# Nanobody variants against the chromosome partition protein Smc

The target was the chromosome partition protein Smc from Pseudoalteromonas.

Target sequence: MKTPKKVTLVLLITTACLFDSHASTVKDYQLLVDKWLNLHKQRNQLIANWQSQKPLLEQRLRLLNIEKQRLKEKLAQSKQHNDEVSERRNQILLAQSKLESEQHELALWLEQSISYAHSQITSLPPPLANTWRQSLLQITDASTDSETLEVLLLLQSKRQAFNQRISFEKSKITLATGKHVLLEQIYIGEKLAYVSTPDGTQTGIGFVANNQWQWQLNNEMPYADFVKAKAMLQHRQEADFISLPVTLEQTQ

Starting nanobody (VHH), numbered sequentially along the chain: QVQLVETGGGLVQPGGSLRLSCTASGFKKNIFLMNWVRQAPGKGLEWLSLISGVSPLISYADSVKGRFTISRDNAKNTLYLQMNSLQPDDTAVYFCARSPVWDPGNPLSVIDHWGQGTQVTVSS

All structures and binding outcomes described here were predicted by a computational model, and none was measured.

## 1. F27Y and G105D

The first candidate changed Phe27 in CDR1, which grazed target Asp141, and Gly105 in CDR3, which had no consistent contact with Smc. It came out ahead of the starting design in the prediction, and both changes were carried forward. Neither new residue engaged the target persistently. Elsewhere, binder Ser52 settled against target Ser115 and binder Val54 against target Glu111, while binder Ile31 lost its backbone hydrogen bond to target His118. The benefit may have been indirect and could not be assigned to either change alone.

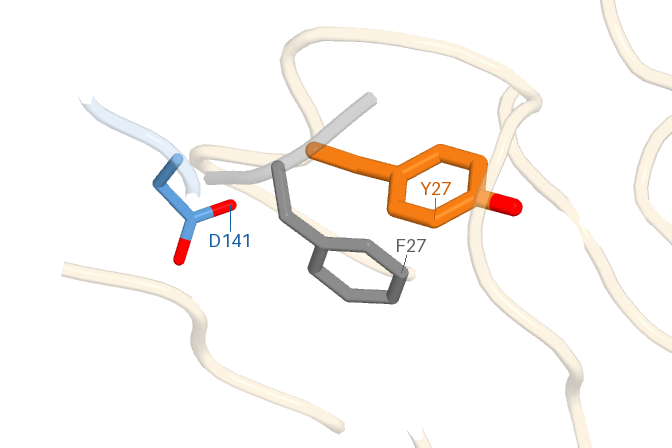
F27Y near target Asp141, with the old side chain in gray, the new one in orange and the target in blue. Dashes in these pictures mark polar contacts in a single prediction; the description keeps to bonds found in a majority of the models.

## 2. V101W

Val101 in CDR3 rested against the helical target residues Arg133, Leu136 and Leu137. With tryptophan in its place, predicted affinity fell sharply, and valine was retained. The complex could not be modelled reliably, leaving the new contacts unknown. A plausible explanation is that a surface suited to a compact hydrophobic side chain had no room for an indole ring.

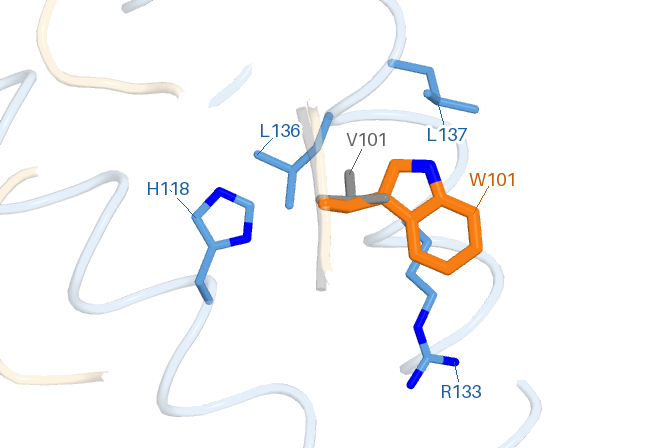
V101W with target His118, Arg133, Leu136 and Leu137.

## 3. S52R

Arginine replaced Ser52, a CDR2 residue lying against target Ser115. This candidate ranked far lower than the best design so far and was set aside. No dependable binding arrangement emerged. The long, charged side chain was probably difficult to accommodate so close to the target helix.

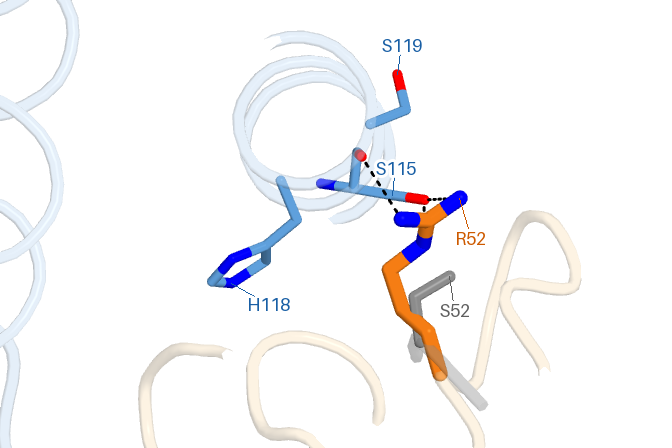
S52R with target Ser115, His118 and Ser119.

## 4. S52T

Binder Ser52, in contact with target Ser115, was next changed to threonine. Predicted binding was essentially unchanged, so serine stayed. Thr52 leaned on the same target residue. Together with the arginine result, this suggested room for an extra methyl group but not for a much longer side chain.

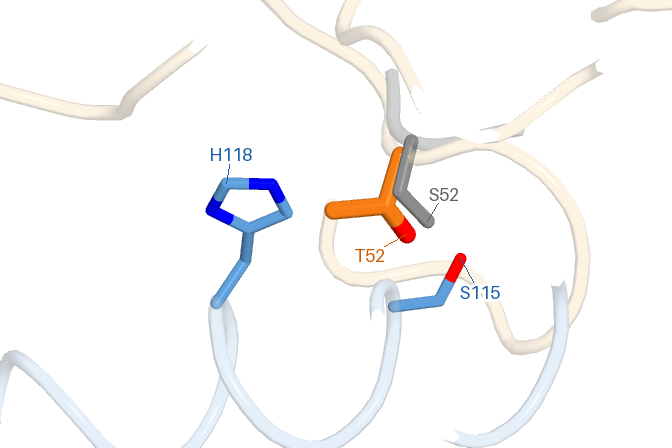
S52T beside target Ser115 and His118.

## 5. N30R

Asn30 in CDR1 lay against target Glu111. Its replacement by arginine came out about level in the prediction and was not adopted. Arg30 kept the contact and formed both a salt bridge and a backbone hydrogen bond with Glu111, while binder Ser52 lost its packing against target Ser115. That loss, or the cost of desolvating and ordering a flexible charged group, may have offset the new attraction.

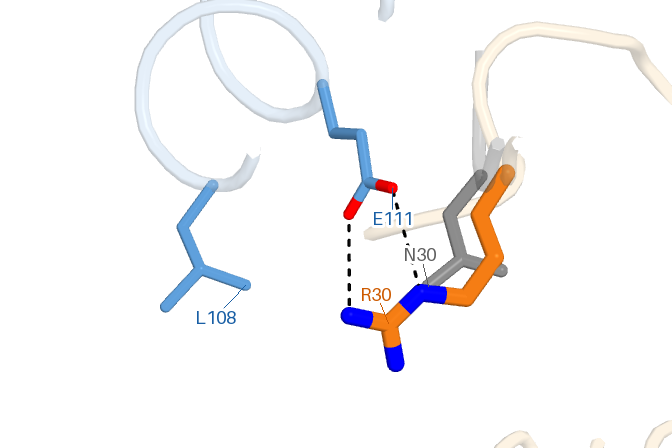
N30R with target Leu108 and Glu111.

## 6. G26H

Histidine was introduced at Gly26, a CDR1 position without lasting target contact. The ranking hardly moved, and glycine was kept. His26 also failed to engage Smc, consistent with a position outside the binding surface.

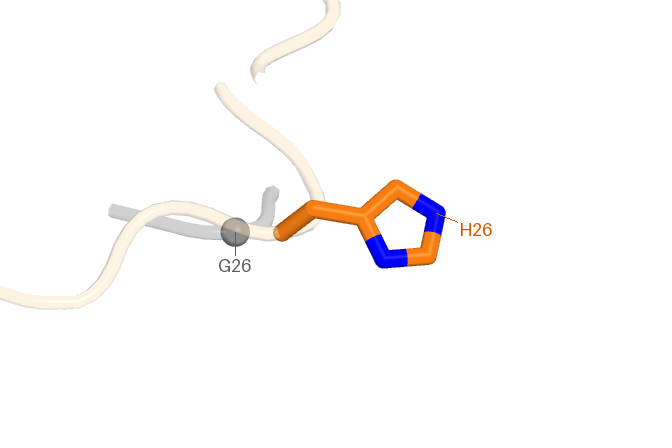
G26H, with no target residue near enough to be shown.

## 7. I31V

This change shortened Ile31 in CDR1, which nestled against target Glu111, Ile114 and Ile139. Predicted affinity held steady, and the best design so far remained in place. Val31 no longer reached Ile139, but it kept the other contacts and made a backbone hydrogen bond to target His118. The hydrogen bond may have compensated for the smaller hydrophobic surface.

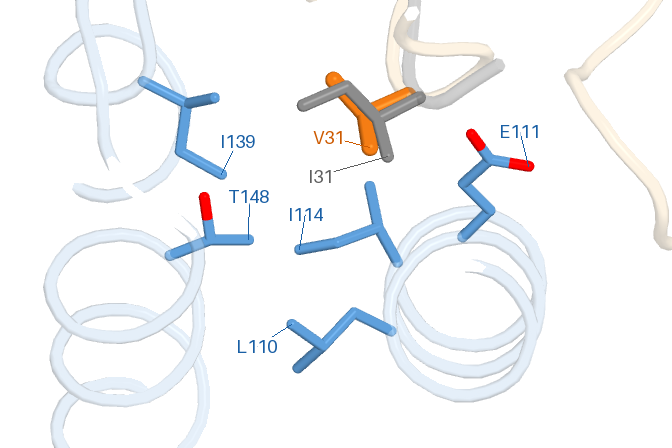
I31V among target Leu110, Glu111, Ile114, Ile139 and Thr148.

## 8. P56N

Pro56 in CDR2 only skimmed target Ser115, Tyr116 and Ser119. Asparagine here was predicted to improve binding and became part of the best design so far. Asn56 packed against Ser115 and hydrogen-bonded to its backbone. Binder Val54 also gained packing against that serine, whereas binder Ser52 lost it. The amide offered a hydrogen-bonding group that proline lacks, and removing the rigid ring may have helped the loop fit the helix.

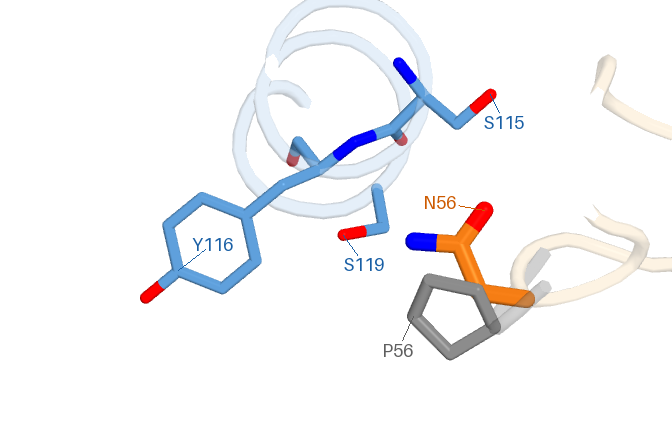
P56N with target Ser115, Tyr116 and Ser119.

## 9. S55G

The neighboring binder residue, Ser55, had no regular partner on the target. A candidate with glycine here ranked about equally and was not taken further. Gly55 likewise stayed out of contact, although binder Asn30 gained a backbone hydrogen bond to target Glu111. The serine hydroxyl appeared to contribute little.

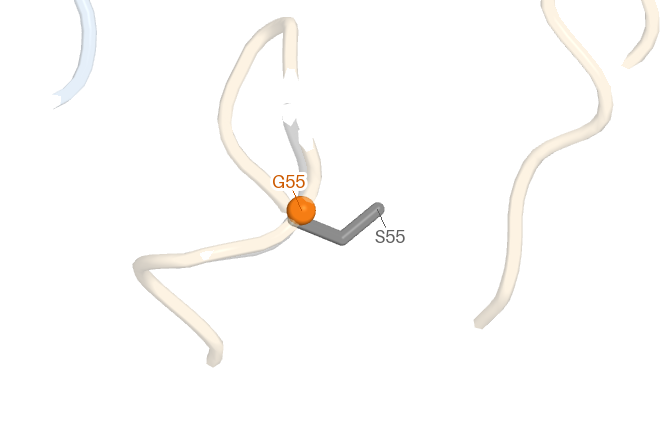
S55G, with no target residue within drawing distance.

## 10. F32N

Phe32 in CDR1, which sat against Thr140 in a target loop, was changed to asparagine. The candidate was inferior by the score, so phenylalanine remained. Asn32 lost the Thr140 contact and merely brushed target Asp141. A small polar amide probably could not replace the broad packing surface of the aromatic ring.

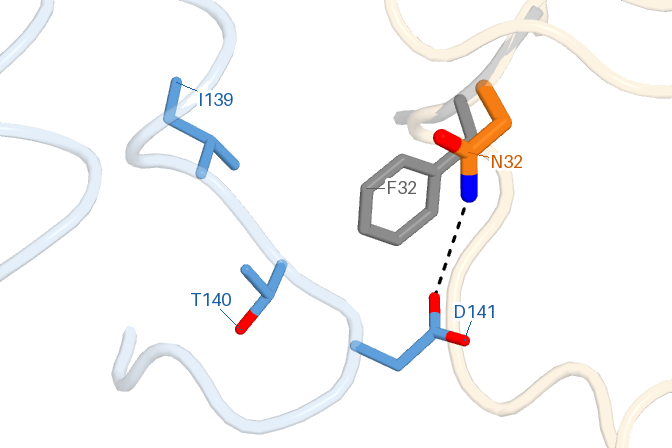
F32N with target Ile139, Thr140 and Asp141.

## 11. N30E

Glutamate replaced binder Asn30, which was in contact with target Glu111. Predicted affinity fell steeply, and the change was dropped. Glu30 still lay against Glu111, bringing their negative charges close together, and binder Val54 lost its packing against target Ser115. Repulsion was the likely cause, since neutral asparagine and the larger, positive arginine had both been tolerated.

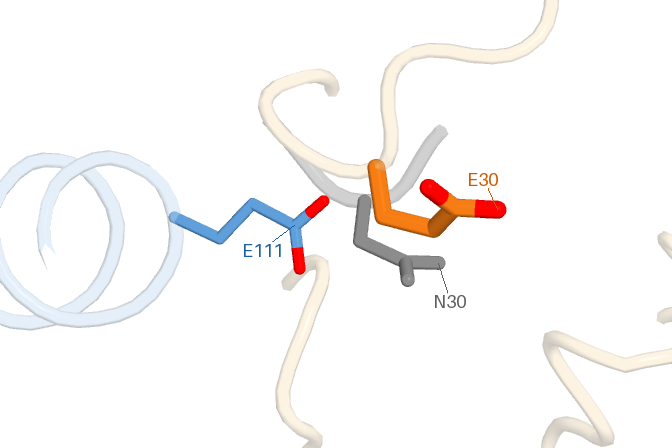
N30E beside target Glu111.

## 12. H113Y

His113 in CDR3 made only glancing contact with target Asp141. Changing it to tyrosine made no appreciable difference to the prediction, and histidine was retained. Tyr113 was just as marginal a neighbor of Asp141, suggesting that neither ring did much at this edge of the interface.

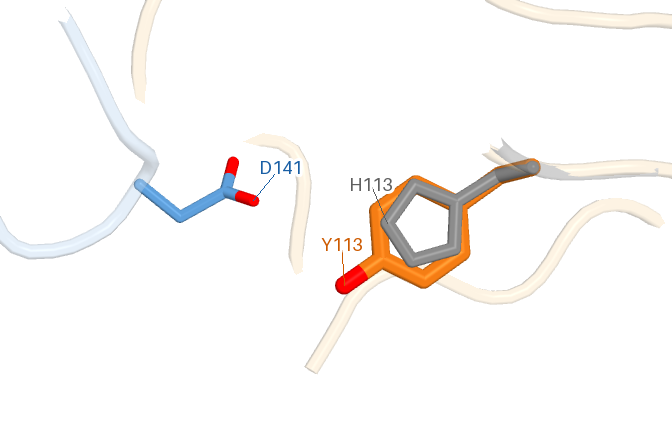
H113Y near target Asp141, with the earlier binder superimposed on the new pose.

## 13. G53S

Gly53 in CDR2 formed a backbone hydrogen bond with target Ser115. The serine variant roughly matched the best design so far and was not carried forward. Ser53 instead hydrogen-bonded to the backbone of target Glu111. Binder Ser52 and Asn56 gained hydrogen bonds to Ser115, with Asn56 giving up its bond to that residue's backbone, and binder Lys29 came against target Ser143. The polar network seemed to have rearranged without net benefit.

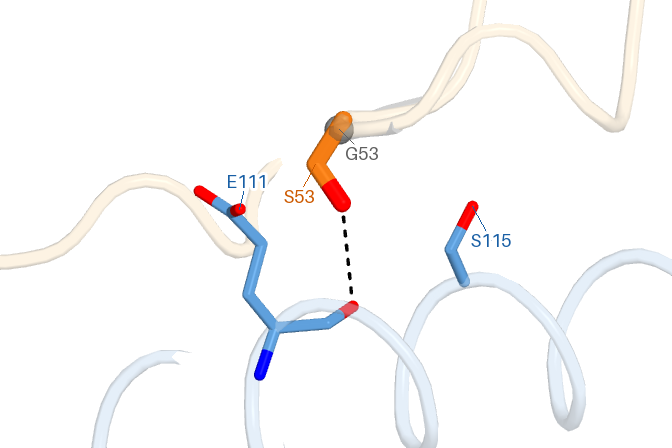
G53S with target Glu111 and Ser115.

## 14. L33G

This change removed the side chain of Leu33 in CDR1, which pressed against target His118. The candidate came out far behind in the prediction, and leucine stayed. Gly33 had no sustained target contact. Binder Pro100 gained a backbone hydrogen bond to His118, binder Val101 packed against the same histidine, and binder Asn30 gained a backbone hydrogen bond to target Glu111. These additions apparently could not replace leucine's nonpolar cover of the imidazole ring, and glycine may also have loosened CDR1.

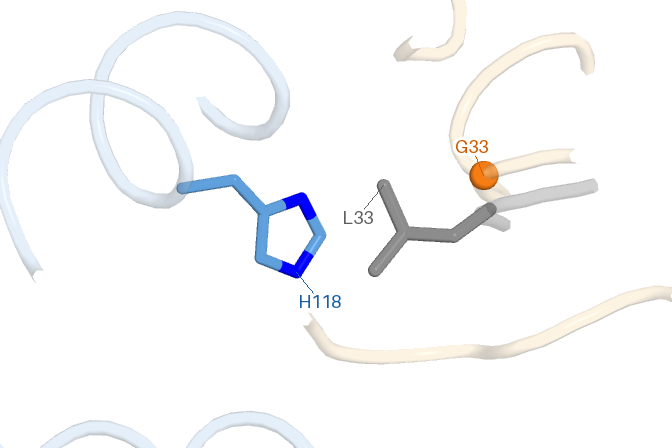
L33G beside target His118.

## 15. V54F

Val54 in CDR2 touched target Glu111, Gln112 and Ser115 and made a backbone hydrogen bond to Ser115. With phenylalanine here, predicted affinity rose, and the change was kept. Phe54 preserved these interactions and extended to target Leu108. Binder Phe32 gained contact with target Asp141, and binder Ser52 and Asn56 hydrogen-bonded to Ser115. Asn56 lost its bond to the Ser115 backbone, and binder Asn30 lost its packing against Glu111. The ring probably helped by covering more of the helix and reaching a hydrophobic partner.

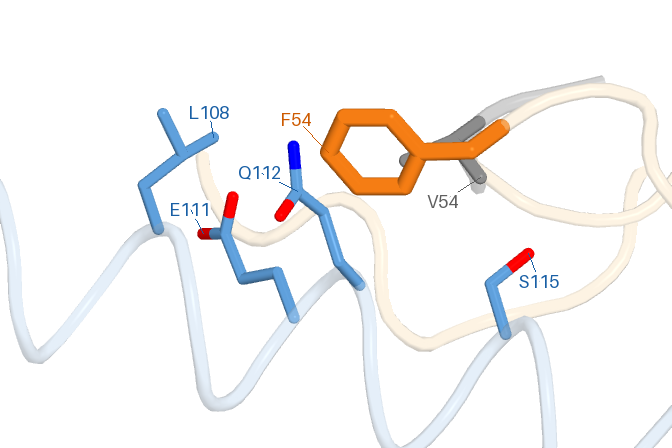
V54F with target Leu108, Glu111, Gln112 and Ser115.

## 16. N30D and W102F

This candidate changed Asn30 in CDR1, now only lightly touching target Glu111, and Trp102 in CDR3, which lay against target Thr122 and made a backbone hydrogen bond to target Arg133. The pair was predicted to impair binding severely and was not adopted. The modelled complex was too uncertain for contacts to be assigned. Asp30 may have been repelled by Glu111, as proposed for Glu30, and Phe102 may have filled less space than tryptophan, but their effects could not be separated.

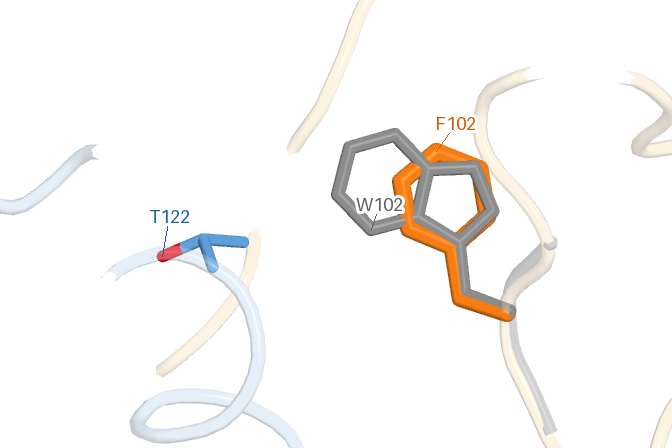
W102F near target Thr122, with the variant superimposed on the earlier design's pose.

## The highest-ranked design

Candidate 15, carrying F27Y, V54F, P56N and G105D, was the best overall. It ranked far higher than the starting design, and its interface was predicted with confidence.

Final sequence: QVQLVETGGGLVQPGGSLRLSCTASGYKKNIFLMNWVRQAPGKGLEWLSLISGFSNLISYADSVKGRFTISRDNAKNTLYLQMNSLQPDDTAVYFCARSPVWDPDNPLSVIDHWGQGTQVTVSS

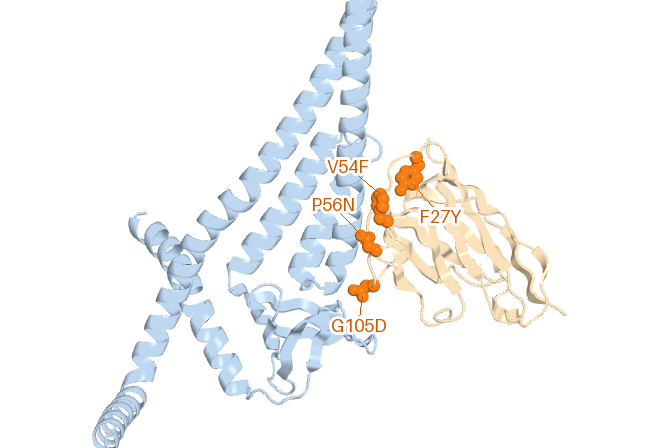
The final complex, with the target in pale blue, the binder in pale orange and side chains that differ from the start as orange spheres.

## What the predictions favor

Along the target helix from Leu108 to Ser119, the predictions favored an aromatic ring at binder position 54 and small polar residues, Ser52 and Asn56, that could hydrogen-bond to target Ser115. They also favored branched hydrophobic side chains in CDR1: isoleucine or valine at position 31 against target Ile114, and leucine at position 33 against target His118. Binder Leu57 also contacted this helix but was never varied.

On the adjoining surface, the preferred binder residues were an aromatic Phe32 against target Thr140 and a compact Val101 against target Arg133, Leu136 and Leu137. Binder Pro100, Trp102 and the salt bridge from Arg98 to target Asp141 supplied further contacts, although none was tested alone.

The predictions argued against a negative charge at binder position 30 beside target Glu111, bulky replacements at positions 52 and 101, and loss of nonpolar surface at positions 32 and 33. The changes tried at peripheral positions 26, 55 and 113 mattered little, and an added salt bridge or hydrogen bond did not by itself ensure higher predicted affinity.